A binder to this site on endoribonuclease YbeY from Actinomycetota must cover aromatic and aliphatic side chains spread over helix, strand and loop, while accommodating the acidic groups among them. All effects on binding described here are a structure prediction model's presumably sensible estimates, and none is measured.

Target sequence: MNVDVLDESSWRDESGEPVDVERLTRLSRFVMTEMRLAPATEMTMIVVDPGTMAEYNEKWMDKKGPTDVLSFPMDELRPGSDDLDAEEGYLGDMLLCPAVAAKDAASEGLDLRDHLELLTVHGILHLLGYDHAEPEEHREMFALQDVVLAKWREAEPPQ

Starting binder: MPGAEEFERLAADYYRRGLISAEDYSNLGAHLMILKDRLERASAEGLPEERAKVEKRIRRLFRKARRIARRAQ

Folding the sequences together gives this model.
């Protein structure tokens, strides 16, 4: 899996550390592998500040202010199955805003690392065409997120 | 950026002709803006391989827009 995580933000956590690009890269590869995408499949994550996120969100998405994640699928890639592997191609681009994620995690009493990982999985499932606008889609997508996150955390415990 | 301006005209034409939805037009426009920002950065930093990669992604976006428009016909 060819994953580019580009940190274009100025954000730092309480310890002065940036987003853990290497861990999010490994997680993204893990998700793509769990979804049985072809090994040469590509994606890009861009880590951005709230101003940049708000610019995309307000200018094109008719929403005010920044949000935590936006996903822009490119190719219509299908997840693999036990019988067939998925097509290779370019999954798309996603934007992650750690400042919004941190504010949300703090307000909900969530661990920030766990929350960033959830948003990463969530964003990748959106790149694959999963949605949660309808109740059935919501249940299916979130069940899949939970399964993938549980497997990830078993395989790659936090340090 | 000739490719990006050409795409903007194509997408606007498809939207004006009713071949793509307002939602599709918005998503394509936002995605192009992301790619334009990456292209400008690659050019400013003298990264020809990164620039070539992003130009390839803009061509994929052309293919996506055409695919969406064809389904409406």
């Amino acid at each position: 899996m060819n994953v580019d995580v580009l940190d274009e933000s100025s954000w730092r956590d309480e310890s002065g550390e940036p987003v853990d690009v290497e861990r999010l890269t490994r997680l993204s590869r893990f998700v793509m592998t769990e979804m049985r995408l072809a090994p040469a499949t590509e994606m890009t994550m861009i880590v951005v500040d709230p101003g940049t996120m708000a610019e995309y969100n307000e200018k094109w998405m008719d929403k005010k202010g920044p949000t935590d994640v936006l996903s822009f699928p490119m190719d219509e890639l299908r997840p693999g199955s036990d019988d067939l592997d998925a097509e290779e191609g370019y999954l798309g681009d996603m934007l992650l805003c750690p400042a919004v994620a941190a504010k949300d995690a703090a307000s909900e009493g969530l661990d920030l690392r766990d929350h960033l990982e959830l948003l990463t999985v969530h964003g990748i499932l959106h790149l694959l065409g999963y949605d949660h606008a309808e109740p059935e889609e919501h249940r299916e997508m979130f069940a899949l997120q939970d399964v993938v996150l549980a497997k990830w955390r078993e395989a790659e415990p936090p340090q | 950026m000739p490719g990006a301006e050409e795409f903007e005209r194509l997408a606007a034409d498809y939207y004006r002709r009713g071949l793509i939805s307002a939602e599709d037009y918005s998503n394509l426009g936002a995605h192009l803006m992301i790619l334009k920002d990456r292209l400008e950065r690659a050019s400013a930093e003298g990264l020809p391989e990164e620039r070539a990669k992003v130009e390839k992604r803009i061509r994929r976006l052309f293919r996506k827009a055409r695919r969406i428009a064809r389904r409406a016909q």

The binder's second helix lies across target Y56, W60 and F72, and its third runs past target M74. Changes always refer to the binder, and each trial modifies the running best.

Trial 1 is R38Y+R60N. R38 packs on target I46 and pairs with target D93, while R60 rests on target M74 and Y90 and pairs with target D75. The design scores far below the start. Y38 touches only target L6, and N60 only target M74. Losing both salt bridges and their accompanying packing may be responsible.

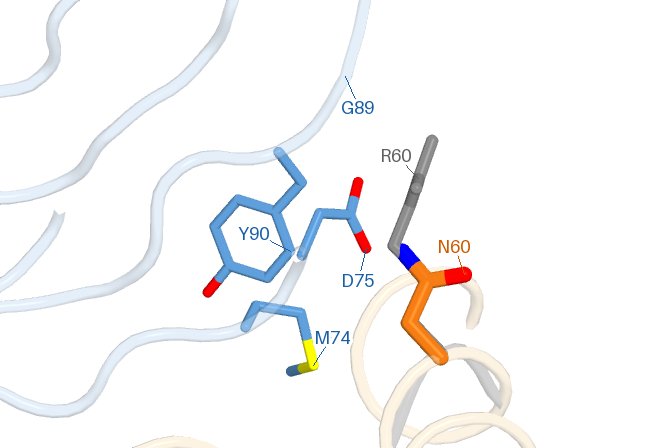
R60N beside target M74, D75 and Y90, with the old side chain gray, the new one orange and the target blue. Throughout, dashed lines are the polar contacts of just the one model drawn; the description keeps to bonds found in a majority of the models.

Trial 2, A30G+E55R, alters an alanine resting on target W60 and F72 and a binder glutamate without steady target contact. It ranks higher and becomes the running best. Binder N27 and H31 gain hydrogen bonds to the target backbone at P73, and H31 also at F72, although R38 loses its salt bridge. Removing the methyl may let the helix settle closer. Binder R55 makes no steady contact but could contribute through charge.

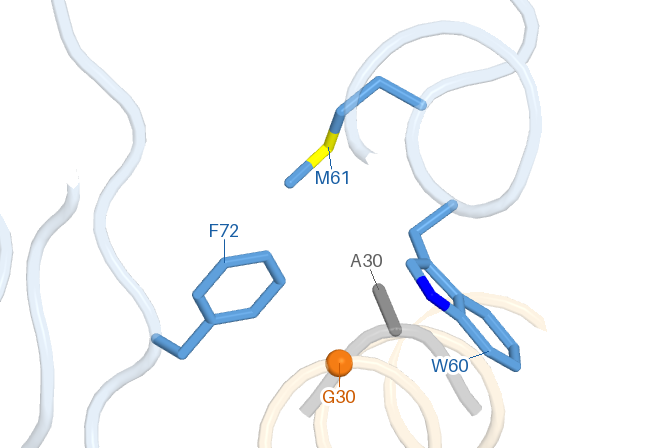
A30G near target W60 and F72.

In trial 3, Y25W+N27F, the tyrosine grazes target W60 and the asparagine bonds to the backbone of target P73. The pair ranks much lower. W25 packs on target W60 and F27 on target F72 and P73, but binder K64 loses its own bond to that proline. Added bulk may disturb the fit along this backbone.

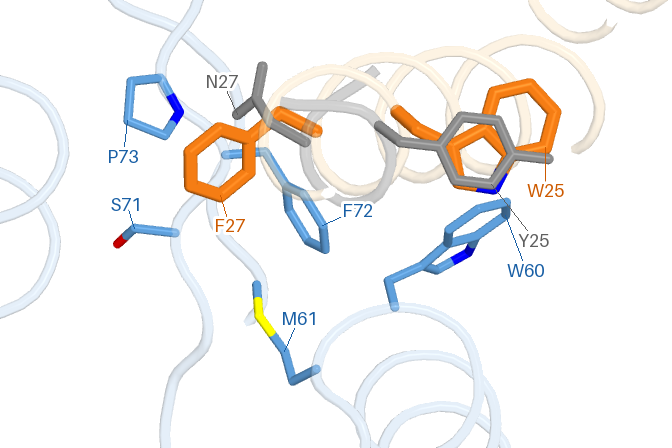
Y25W and N27F with target W60, F72 and P73.

Trial 4 makes M33E+R38L+R57A. M33 packs on target E55, Y56 and W60, R38 contacts target L6, T44 and I46, and R57 pairs with target E42 and rests on target Y90. The result falls far below the running best. E33 gains a salt bridge to target K59, but L38 retains only target I46, and A57 loses both partners. Stripping two arginines from an acidic site plausibly hurts.

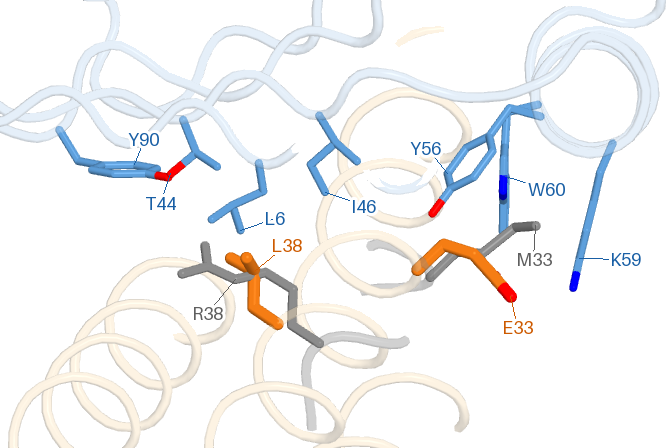
M33E and R38L among target I46, Y56, K59 and W60.

Trial 5, N27I+G30F+E50W, replaces the backbone-bonding asparagine, the glycine skimming the target's aromatics, and a glutamate grazing target L6. It scores far lower. F30 packs on target Y56, W60, F72 and L95, but I27 and W50 find no steady partner. Binder M33 and I34 lose their backbone bonds to target Y56, suggesting that the ring props the helix away.

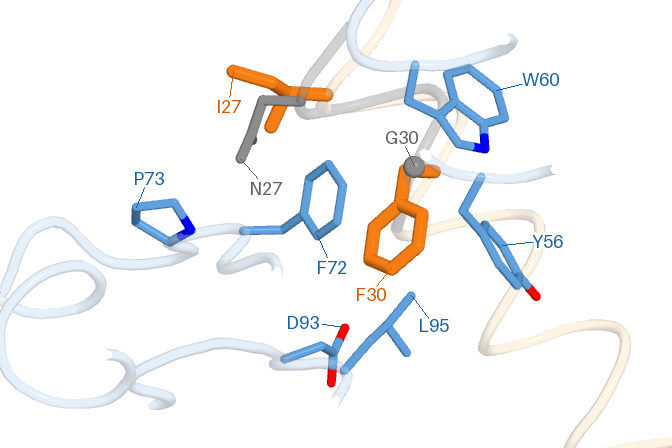
G30F and N27I with target Y56, W60, F72 and P73.

Trial 6 is D37E+R41H, where D37 bonds to target Y56 and R41 pairs with target E8. The ranking is about unchanged. E37 packs on target I46, near the like charge of target E8, and H41 rests on target L6. New packing may offset the lost polar contacts.

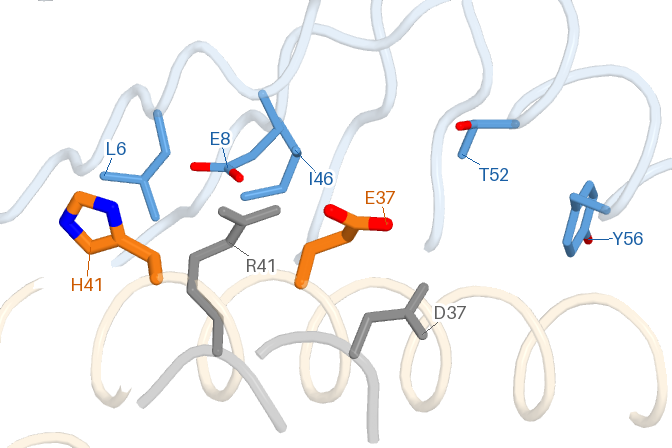
D37E and R41H near target L6, E8, I46 and Y56.

Trial 7 combines G30A+H31S+M33Q. G30 skims the aromatics and M33 packs on target E55, Y56 and W60, while H31 bonds to target F72, P73 and D93. The design scores level with the running best. A30 packs on target W60 and F72, S31 makes only slight contact, and Q33 bonds to target E55 and W60. These gains may balance the loss of the histidine network and N27's backbone bond.

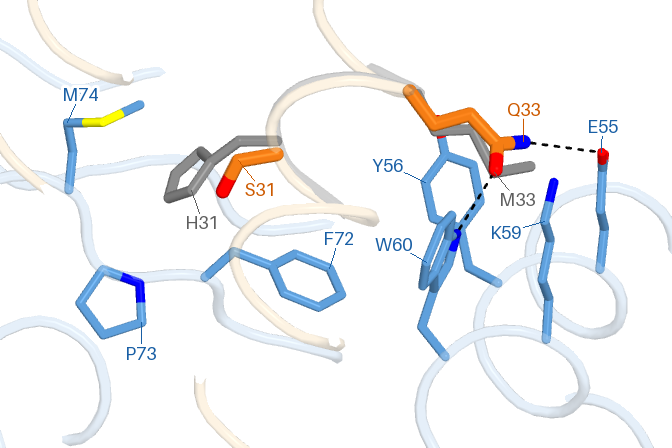
H31S and M33Q with target E55, W60, F72 and P73.

Trial 8, N27W+I34R, replaces the asparagine bonded to target P73 and an isoleucine nestled among target I46, Y56, F72, D93 and L95. It ranks far lower, and the model cannot place the binder confidently. A charge in this largely hydrophobic pocket is probably unfavorable, though the tryptophan may also interfere.

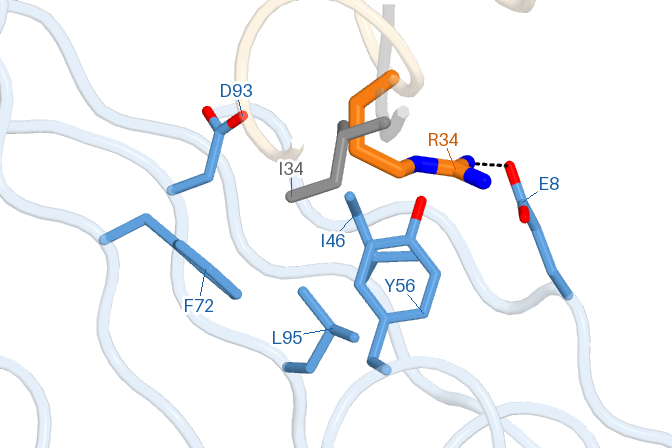
I34R with target I46, Y56, F72 and L95.

Trial 9 makes H31A+M33Q+D37R, altering the histidine on target F72 and D93 and two residues touching target Y56. Its rank hardly moves. A31 keeps only faint contact, Q33 bonds to target W60, and R37 pairs with target E8. The histidine again appears dispensable, at least with possible compensation elsewhere.

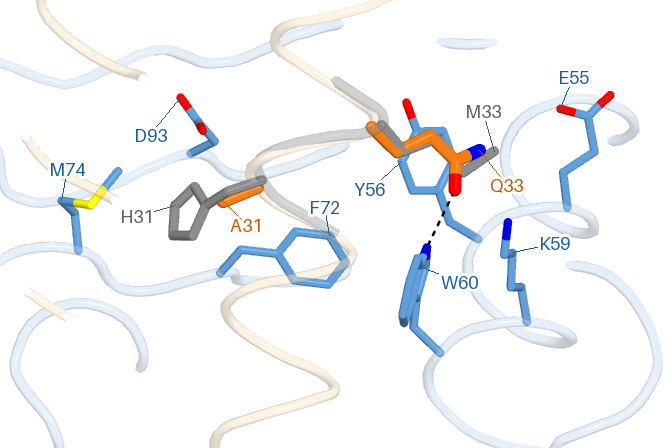
H31A and M33Q near target Y56, W60, F72 and D93.

In trial 10, N27A+K53E+R71V, N27 bonds to target P73, K53 pairs with target D4, and R71 grazes target E76. The variant scores well below the running best, a large drop. A27 loses the bond, V71 has no steady partner, and E53 sits near target E42. Repulsion there is a likely contributor, although this is also another loss involving position 27.

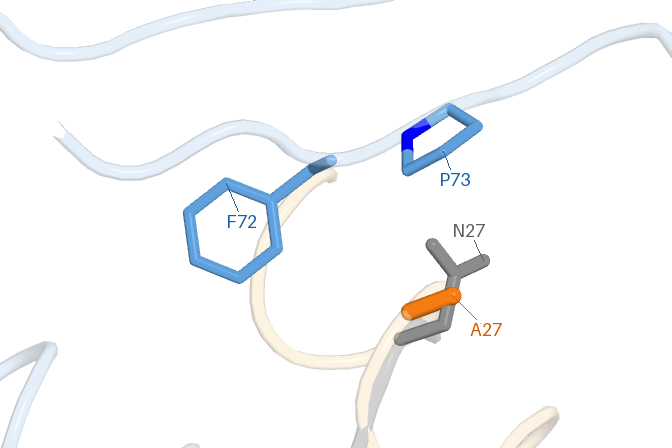
N27A beside target F72 and P73.

Trial 11 is S26A+H31S. The serine bonds to the backbone of target W60, and the histidine to target F72, P73 and D93. The design ranks about the same. A26 still packs on target W60, while S31 only brushes its neighbors. N27's bond disappears too, so none of these hydrogen bonds seems essential.

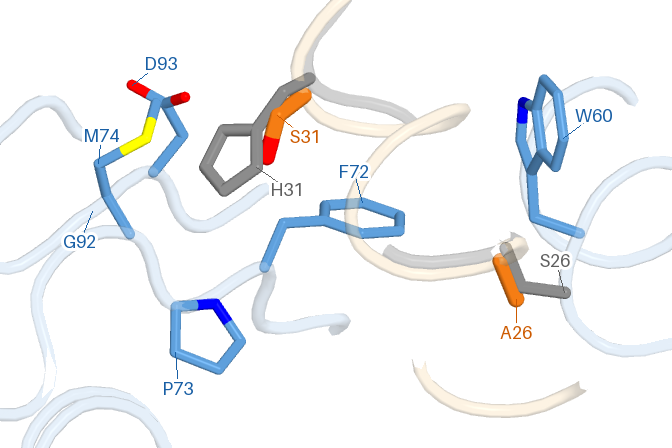
S26A and H31S with target W60, F72, P73 and D93.

Trial 12, M33Q+R71A, replaces the methionine on target E55, Y56 and W60 and the arginine grazing target E76. It scores on a par with the running best. Q33 keeps its contacts with target Y56 and bonds to target W60, and A71 has no steady contact. Glutamine's similar length probably makes it an adequate substitute.

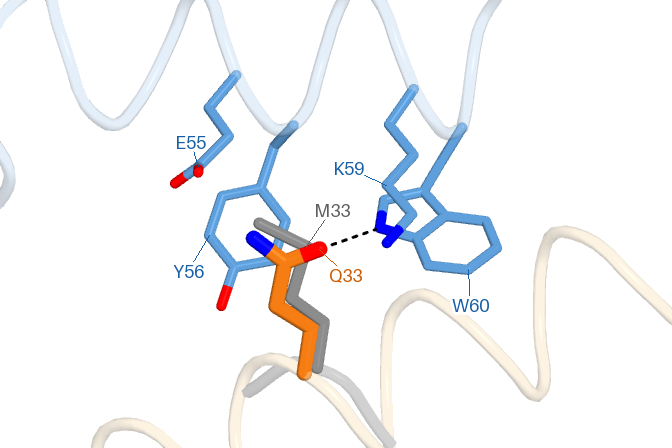
M33Q among target E55, Y56 and W60.

Trial 13 makes R41E+R60Q+L61F. The arginines pair with target E8 and D75, respectively, and L61 packs on target M74. No clear shift in rank follows. Both salt bridges vanish, Q60 rests on target Y90, and F61 merely brushes target M74. These bridges seem expendable, which points toward R38Y or the lost Y90 packing as the problem in trial 1.

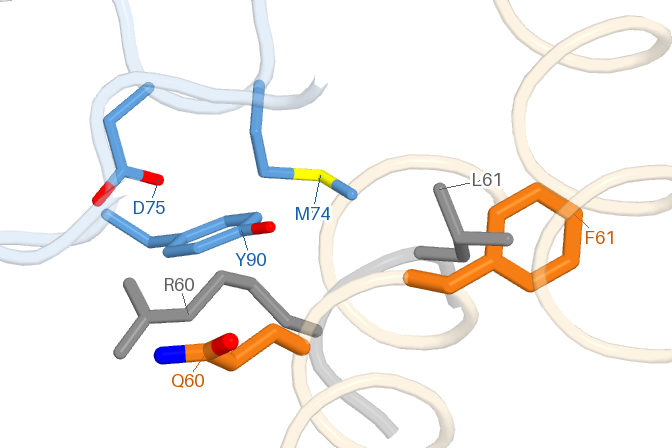
R60Q and L61F beside target M74, D75 and Y90.

Trial 14 is G30E+H31Y+R67Y. G30 skims target W60 and F72, H31 bonds to target F72, P73 and D93, and R67 grazes target M74. The design ranks lower. E30 packs on both aromatics, Y31 bonds to target F72 and D93, and Y67 grazes target E76. Binder N27 and M33 lose backbone hydrogen bonds, consistent with crowding.

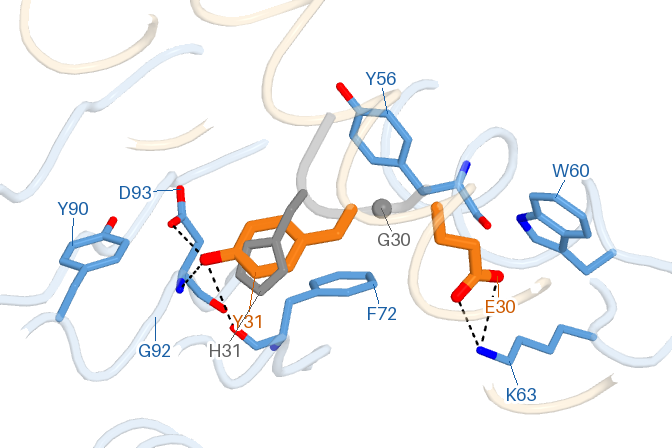
G30E and H31Y with target W60, F72 and D93.

Trial 15, H31W+R71G, replaces the same histidine and the arginine near target E76. It scores far below the running best. W31 spreads over target F72, P73, M74 and Y90, but binder I34 loses target I46 and L95. The indole may lever I34 from its pocket, and G71, which has no steady contact, may weaken its helix.

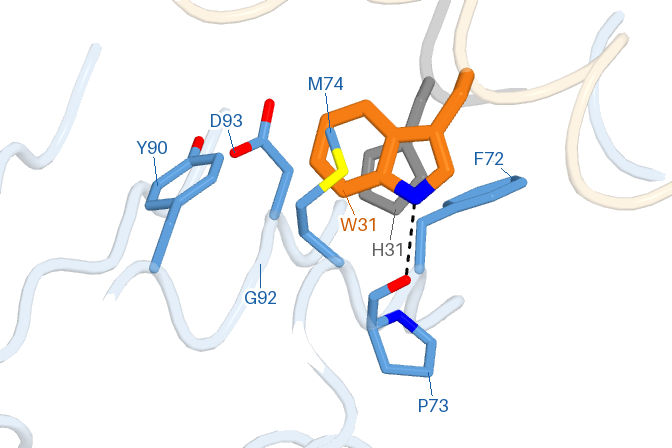
H31W among target F72, M74, Y90 and D93.

Trial 16 combines S26A+E45R+R71E. S26 bonds to target W60, E45 has no steady partner, and R71 grazes target E76. Scoring above the running best, this design takes its place. R45 forms a salt bridge with target E8, while A26 makes slight contact and E71 none that persists. The new bridge is a plausible cause, but no variant isolates it.

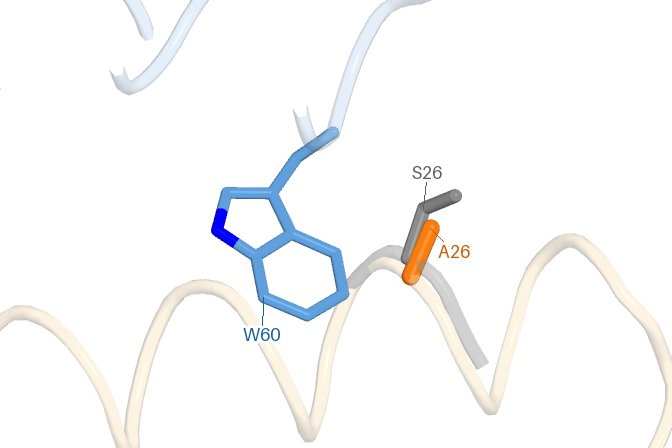
S26A beside target W60.

Trial 17 makes G29L+M33F+I34Y. G29 grazes target W60, and M33 and I34 both pack on target Y56. The variant ranks much lower. L29 finds no steady partner, F33 trades target W60 for target K59, and Y34 bonds to target D93. Binder N27 and H31 lose their bonds to the target backbone, suggesting that the larger residues displace the helix.

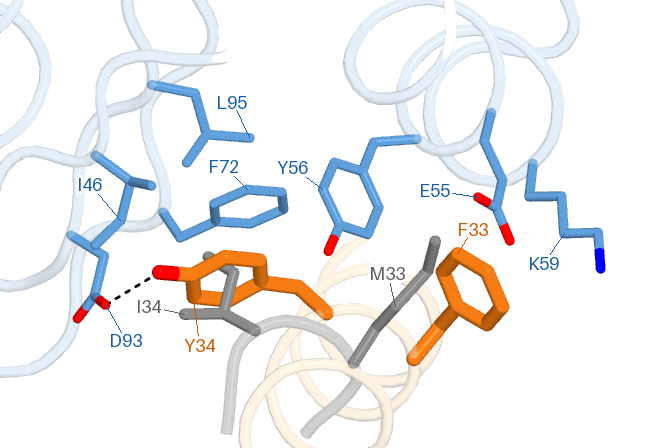
M33F and I34Y with target Y56, K59, F72 and D93.

Trial 18, E5D+Y14F, alters two first-helix residues without steady target contact. The ranking holds about even. Neither replacement engages the target, which probably explains the indifference.

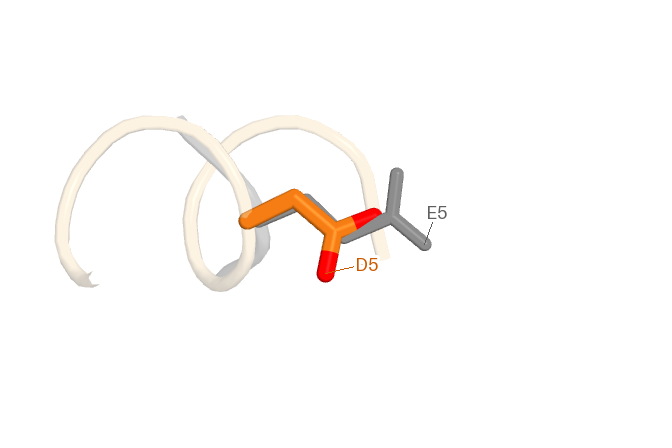
E5D, with no target residue close enough to draw.

Trial 19 is G30A+R41T, changing the glycine near target W60 and F72 and an arginine paired with target E8. It scores below the running best. A30 packs on both rings and T41 only grazes target E8, while binder R45 loses its salt bridge and M33 its backbone bond. Changes at each position were tolerated in other combinations, so the cost may lie in shifting the helix and losing both bridges together.

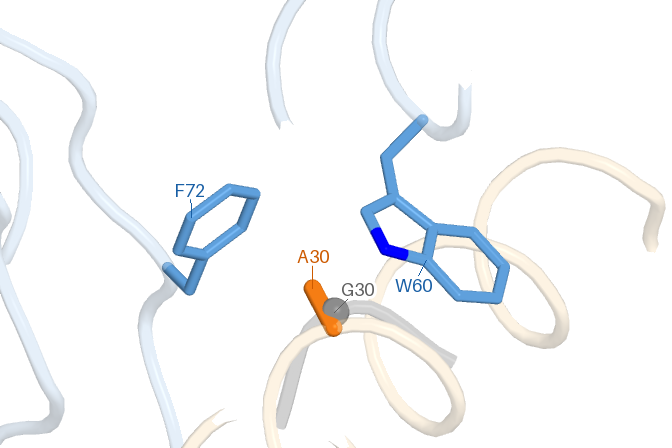
G30A beside target W60 and F72.

The best design comes from trial 16 and carries S26A+A30G+E45R+binder E55R+R71E. It ranks far higher than the start, with a confidently predicted interface.

Final binder: MPGAEEFERLAADYYRRGLISAEDYANLGGHLMILKDRLERASARGLPEERAKVRKRIRRLFRKARRIAREAQ

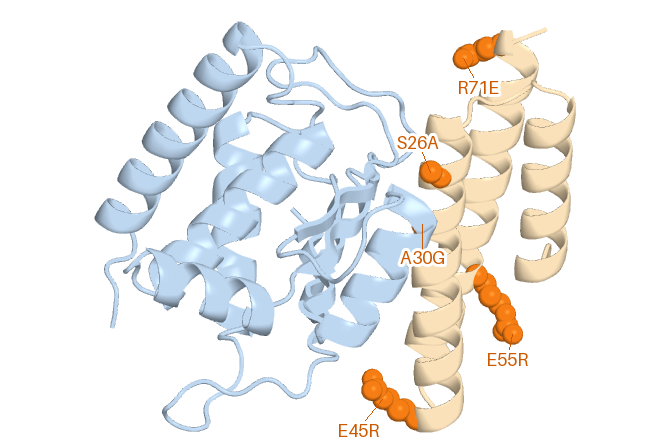
The final complex, with the target pale blue, the binder pale orange and side chains differing from the start as orange spheres.

The predictions favor a second helix lying close against target Y56, W60 and F72, with glycine at binder position 30, isoleucine at 34 and methionine or glutamine at 33. Position 31 accepts histidine or something smaller. N27 and R38 are worth keeping, since every design replacing either ranks far lower, although always alongside other changes. Around this core, the favored design sets binder R41 and R45 against target E8, K53 against target D4 and R57 against target E42, while R60, L61 and K64 cover target M74. The bridges from positions 41 and 60 appear replaceable. The predictions argue against large aromatics at binder positions 27, 30, 31 and 34, a charge at 34, and an acid at 53, even where the replacement adds contacts.